# Mutating a minibinder against flavodoxin

Target, a flavodoxin from Eubacteriales: MSKTLIVFYSRTGNVRLLAQKAAQLLSADVEELKDHSEWSGSIGFVRRFHRALIKGDTTLSATTYDPKSYNKILVFTPNWGPALAPAVRTYLKQNKDSIPELSLVVLGAFSDASGAKEEVAAMGFKLNNVLGLLDKGQTGKETGELQGENLTKLQEFIESI

Starting binder, 77 residues: SESEEKLEELLEEVQNFVEKNRPKLTKSQFSKLQFIADFIKEFIEFVKEEGDVDIEDIYKEIMKEFKETVEDVIKSN

The site includes the target's loop residues R11, N79 to P82, A109, F110 and D112, and a helical patch bearing F45, V46, F49 and L53. The binder meets it mainly through helix 2. All structures and binding outcomes here are computed, not measured. Each trial mutates the baseline, the best design so far.

## Trial 1

In V18->M/E42->G, the binder's V18 rests on target F110, while E42 pairs with target R11 and lies against F45, F49 and W80. Computed binding goes down sharply. No reliable pose emerges. Glycine removes the salt bridge and may loosen the helix, but methionine could share the blame.

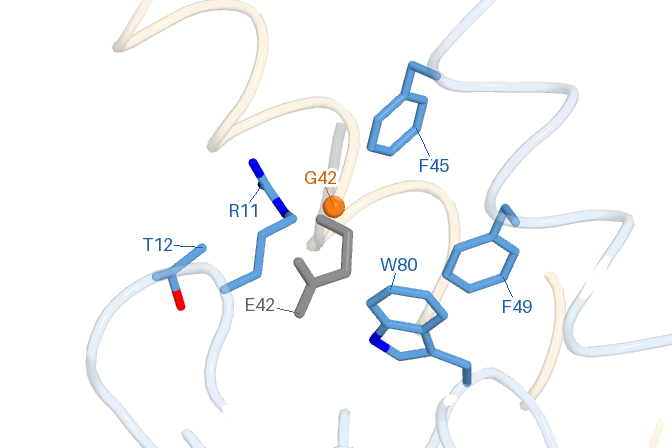
E42->G laid onto the earlier pose near R11, F45, F49 and W80, with the old side chain gray, the new orange and target residues blue. In every panel, a dashed line is a polar contact in that particular model; only those that persist from model to model count as bonds in the text.

## Trial 2

E42->K reverses the charge facing target R11. This is expected to reduce affinity greatly. The binder has no convincing placement, plausibly because lysine repels the arginine that glutamate attracted.

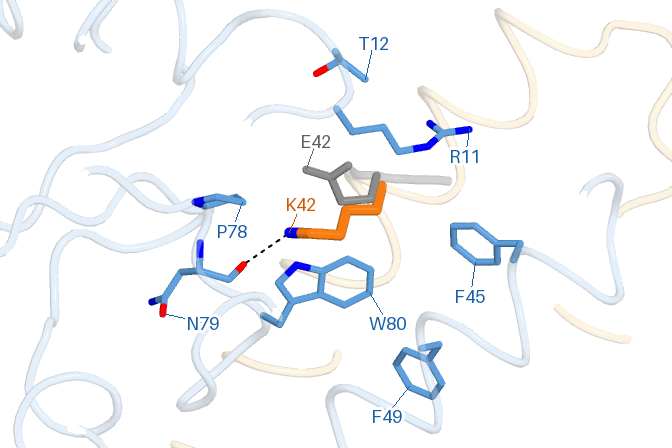
E42->K near target R11, F45, F49 and W80.

## Trial 3

Q15->V/F30->N/Q34->I/E42->Q replaces R11's partner and three residues touching target F110. Of these, Q15 and Q34 also hydrogen-bond to the target backbone at A109 and D112, respectively. The variant is a far poorer predicted binder. Its pose is uncertain, and no single loss can be blamed.

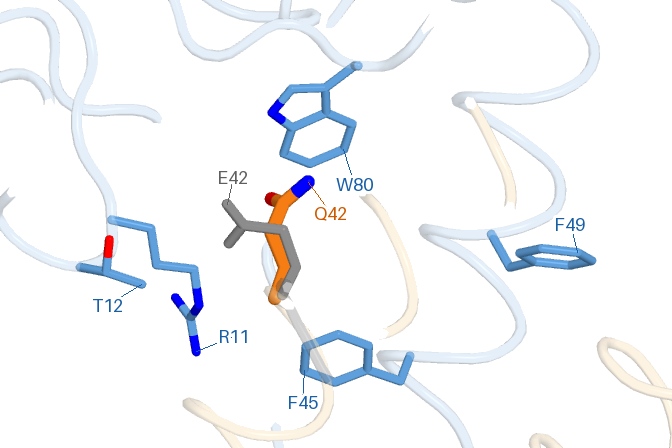
E42->Q near target R11, F45, F49 and W80.

## Trial 4

E42->L puts a hydrocarbon where glutamate meets target R11 and the nearby aromatic rings. The change is predicted to be severely damaging. No dependable pose remains, suggesting that in this baseline hydrophobic contact cannot replace the salt bridge.

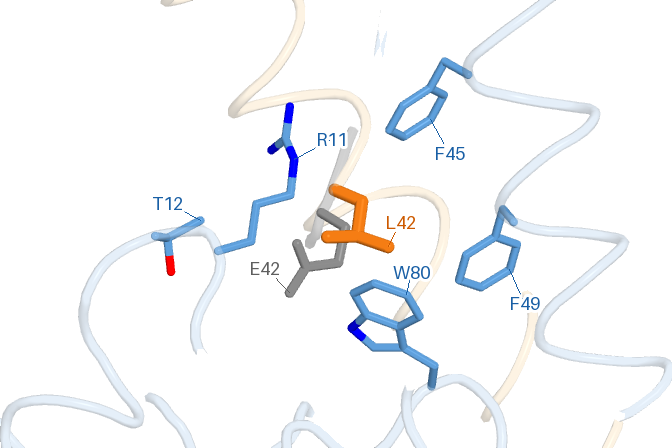
E42->L near target R11, F45, F49 and W80.

## Trial 5

K27->Y/Q34->L/K41->R/E49->Y alters Q34, beside target F110, and the residues forming salt bridges to target E118, D135 and R11, respectively. The modelled interface deteriorates. R41 keeps D135 and adds hydrogen bonds to the target backbone, but the tyrosines contribute little and L34 cannot bond to D112. The lost polar contacts probably outweigh the gains.

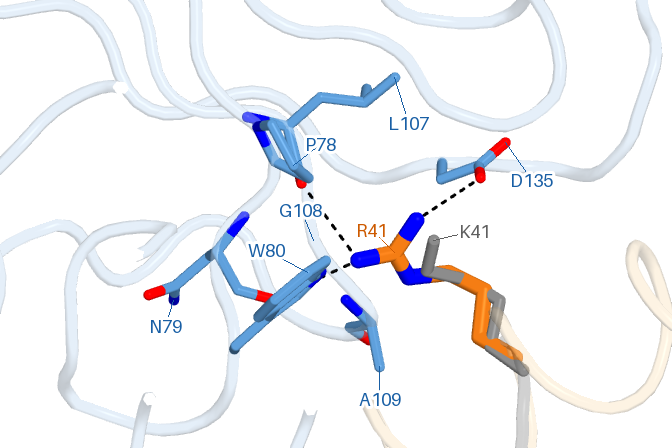
K41->R near target N79, L107, A109 and D135.

## Trial 6

Q15->M/F30->H changes two neighbours of target F110, which also contact A109 and D112, respectively. Predicted affinity falls. Both new residues still touch F110, but M15 lacks the hydrogen bond to A109 and H30 no longer reaches D112. Either loss may matter.

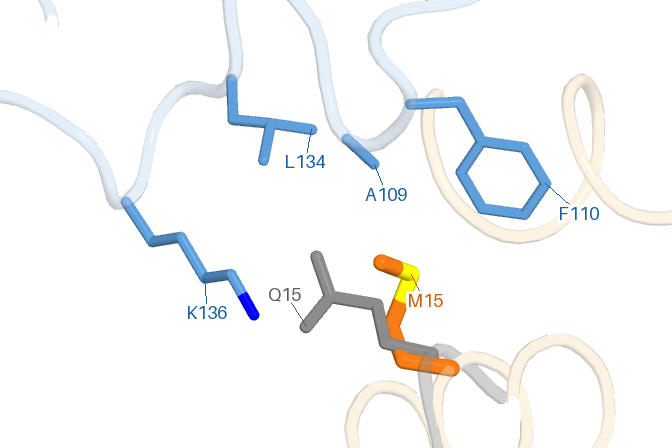
Q15->M near target A109, F110 and K136.

## Trial 7

In E19->K/R22->P/Q34->G/F35->H, E19 has no lasting target contact, R22 and Q34 engage target D112, and F35 covers F49, L53 and G81. Computed binding drops steeply. There is no trustworthy pose, perhaps because proline and glycine destabilize both contacting helices.

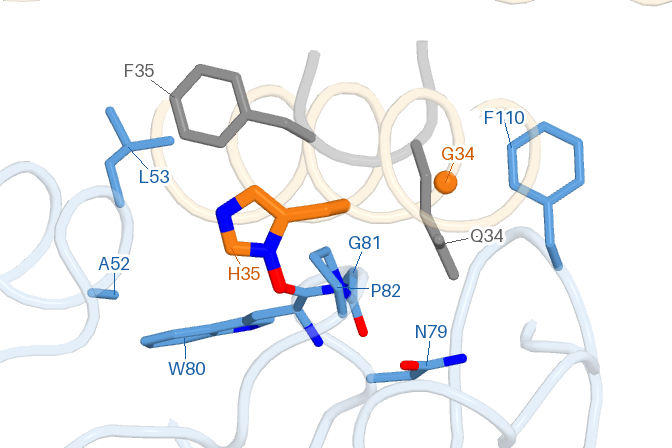
F35->H and Q34->G near target L53, G81 and F110.

## Trial 8

E12->N/F35->Q changes a glutamate with no steady partner and the ring against target F49, L53 and G81. The pair is expected to enhance affinity and becomes the baseline. N12 hydrogen-bonds to target K136, Q35 still touches L53 and G81, and binder E42 gains a hydrogen bond to W80. The new bonds may explain the gain, though neither mutation is isolated.

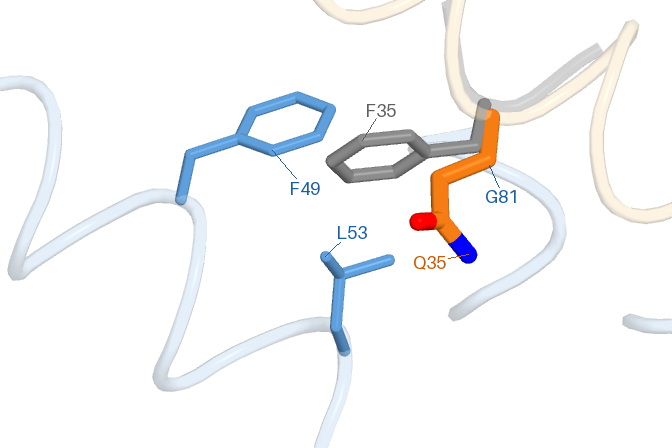
F35->Q near target F49, L53 and G81.

## Trial 9

F30->Y/Q35->H/D38->E/E42->Y alters the residues touching target F110, L53, the G81 and A109 backbones, and R11, respectively. The modelled interface deteriorates badly. Y30 preserves its contacts and H35 shifts toward target H50 and I54. The likelier problems are E38, which loses the G81 bond and approaches the like-charged target D135, and Y42, which touches R11 without pairing with its charge.

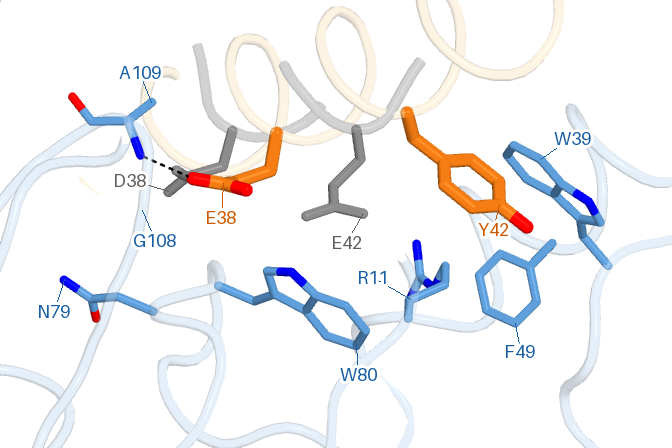
E42->Y and D38->E near target R11, F49, W80 and A109.

## Trial 10

Q34->W enlarges a residue that touches target P82 and F110 and bonds to the D112 backbone. The result is a poorer predicted binder. Tryptophan spreads across N79, G81, P82, F110 and D112, but the D112 bond disappears, as does binder D38's bond to A109. Here the extra surface apparently fails to repay those losses.

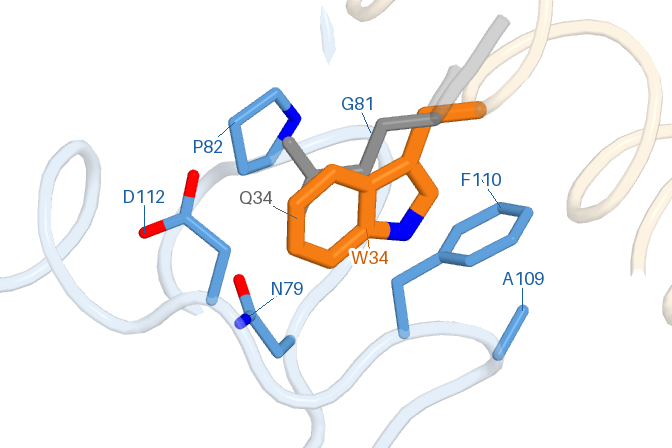
Q34->W near target N79, G81, P82, F110 and D112.

## Trial 11

N12->D/Q15->N changes two hydrogen-bond partners of target K136, with Q15 also contacting A109 and F110. A large loss of affinity is predicted. The pose is unresolved. Aspartate should suit a lysine, so the shorter reach of N15 is a plausible but unproven cause.

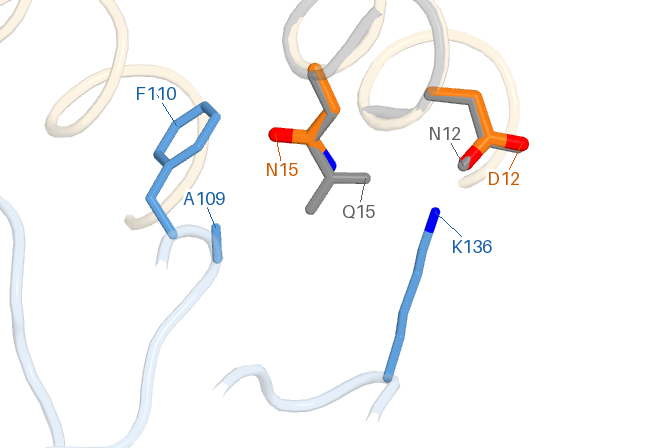
Q15->N and N12->D laid onto the earlier pose near target A109, F110 and K136.

## Trial 12

E42->Q/F43->E/E45->W/F46->L replaces the binder's acidic partners for target R11 and K141, and two rings against target F45. Computed binding goes down drastically. No credible pose is found, possibly because charge pairing and aromatic contact are removed together.

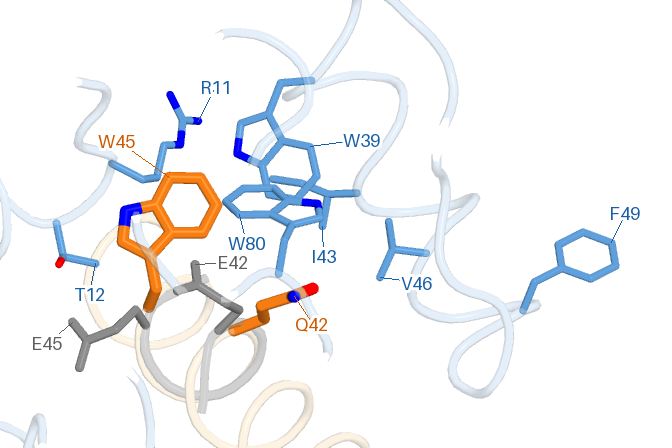
E42->Q and E45->W near target R11, T12, F49 and W80.

## Trial 13

N12->I/V18->M/K27->Y/E42->R changes the residues contacting target K136, F110, E118 and R11, respectively. This is predicted to be highly damaging. The binder cannot be placed reliably. Arginine facing R11 echoes the charge reversal of trial 2, though the other mutations may contribute.

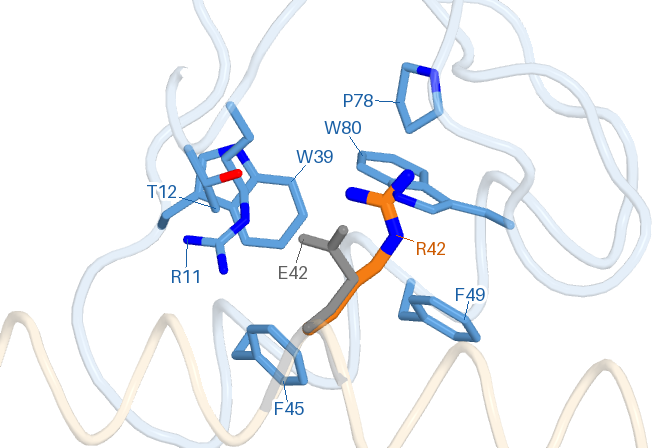
E42->R laid onto the earlier pose near target R11, F45, F49 and W80.

## Trial 14

In L33->M/A37->V, L33 only grazes target F110, while A37 sits against it. Expected affinity drops sharply. No clear pose results. Branched valine may crowd F110 and also suits a helix less well than alanine, but it is not tested alone.

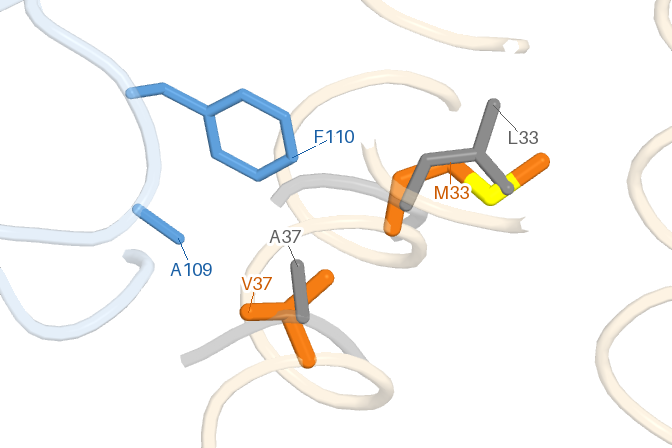
A37->V and L33->M near target A109 and F110.

## Trial 15

S31->Y enlarges a serine that just brushes target P82. The modelled interface improves, and Y31 joins the baseline. The ring lies against P82, S114, G115 and E118, with hydrogen bonds to E118 and the G115 backbone. Tyrosine appears to reach surface that serine leaves unused.

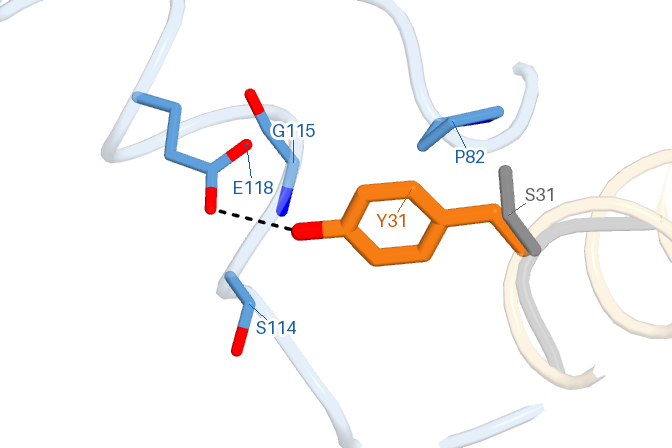
S31->Y near target P82, S114, G115 and E118.

## Trial 16

Q34->W returns, now alongside Y31, replacing contacts with target G81, F110 and the D112 backbone. It is predicted to be tolerated, with no clear gain, so the baseline stays. W34 covers the same surface as in trial 10, and binder Q35 gains contact with G81, but Y31 loses S114 and G115. These effects may roughly cancel.

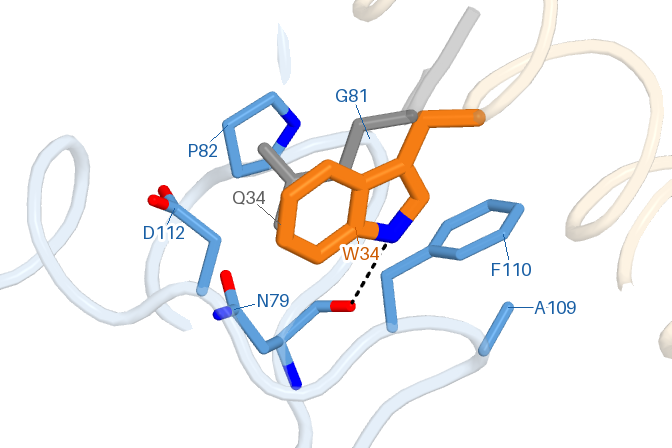
Q34->W near target N79, G81, P82, F110 and D112.

## Trial 17

L33->F/Q34->W/E42->L/F46->Y changes two neighbours of target F110, the glutamate bonded to R11 and W80, and a ring against G41, S42 and F45. The combination is predicted to be advantageous and becomes the baseline.

F33 only skims F110, W34 spans both adjoining target loops, L42 meets target F45 and V46, and Y46 rests on S42. Since W34 alone is neutral, the gain probably needs at least one other mutation. L42, damaging in trial 4, may be acceptable here because binder E45 now pairs with R11.

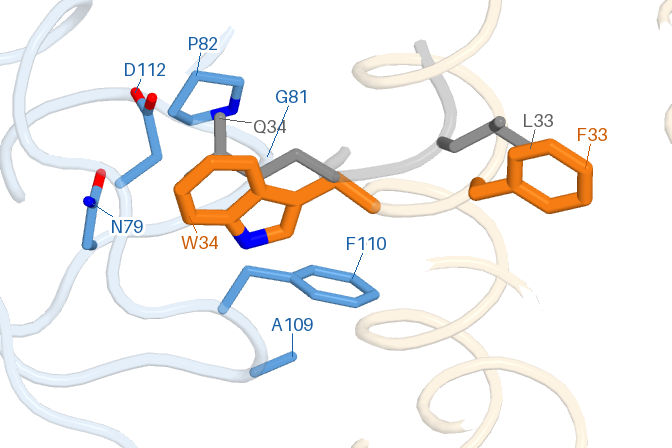
Q34->W and L33->F near target G81, P82, F110 and D112.

## Trial 18

In N12->A/Y31->P/W34->A/D38->M, N12 now only grazes target K136, Y31 and W34 cover P82, and D38 bonds to the G81 backbone. The variant is a much poorer predicted binder. M38 touches target F49, A52 and W80 but cannot keep that bond, A34 covers far less surface, and P31 scarcely reaches P82. Binder K27 also loses E118. A weakened hold around G81 and P82 is a likely cause.

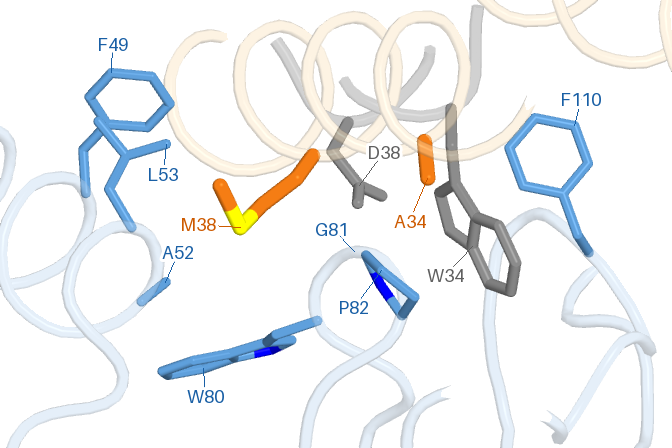
W34->A and D38->M near target F49, W80, G81 and F110.

## Trial 19

F33->V/Y46->F shrinks a residue at the edge of target F110 and removes the hydroxyl from the ring on S42. Computed binding goes down. V33 remains peripheral and F46 adds contact with target W39 and G41, but binder E49 loses its bond to the S42 backbone. That loss, or valine's weaker helix preference, may be responsible.

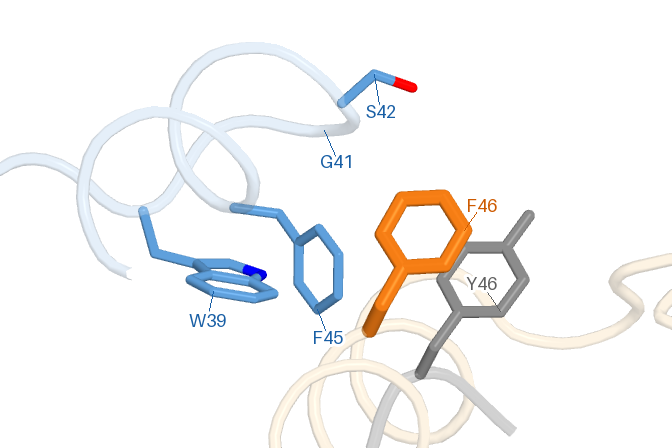
Y46->F near target W39, G41, S42 and F45.

## What this target wants

The best design comes from trial 17 and carries E12->N/S31->Y/L33->F/Q34->W/F35->Q/E42->L/F46->Y. It is a far better predicted binder than the start, with a confidently modelled interface.

Final sequence: SESEEKLEELLNEVQNFVEKNRPKLTKSQFYKFWQIADFIKLFIEYVKEEGDVDIEDIYKEIMKEFKETVEDVIKSN

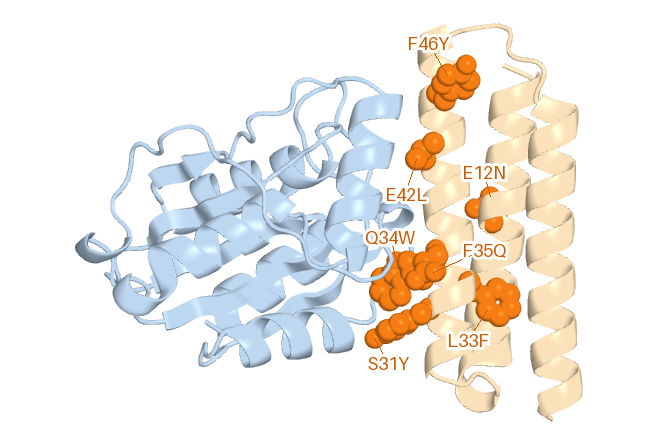
The final complex, with the target pale blue, the binder pale orange and side chains that differ from the start as orange spheres.

The predictions favor surrounding target F110 with the binder's Q15, V18, F30, W34 and a small A37. They favor tyrosine at binder position 31 against target P82, and polar Q35 and D38 for hydrogen bonds to the G81 backbone. Complementary charges border this core, with binder K27, K41 and E45 facing target E118, D135 and R11.

Binder position 42 depends on context. Glutamate is favored in the earlier baselines, while leucine against target F45 and V46 works only in the final combination, alongside F33, W34 and Y46.

The predictions argue against a positive charge facing R11, and against removing its acidic partner without a substitute. More tentatively, since these mutations come in groups, they discourage proline or glycine in the contacting helices, branching at position 37, and replacing Q15 or D38.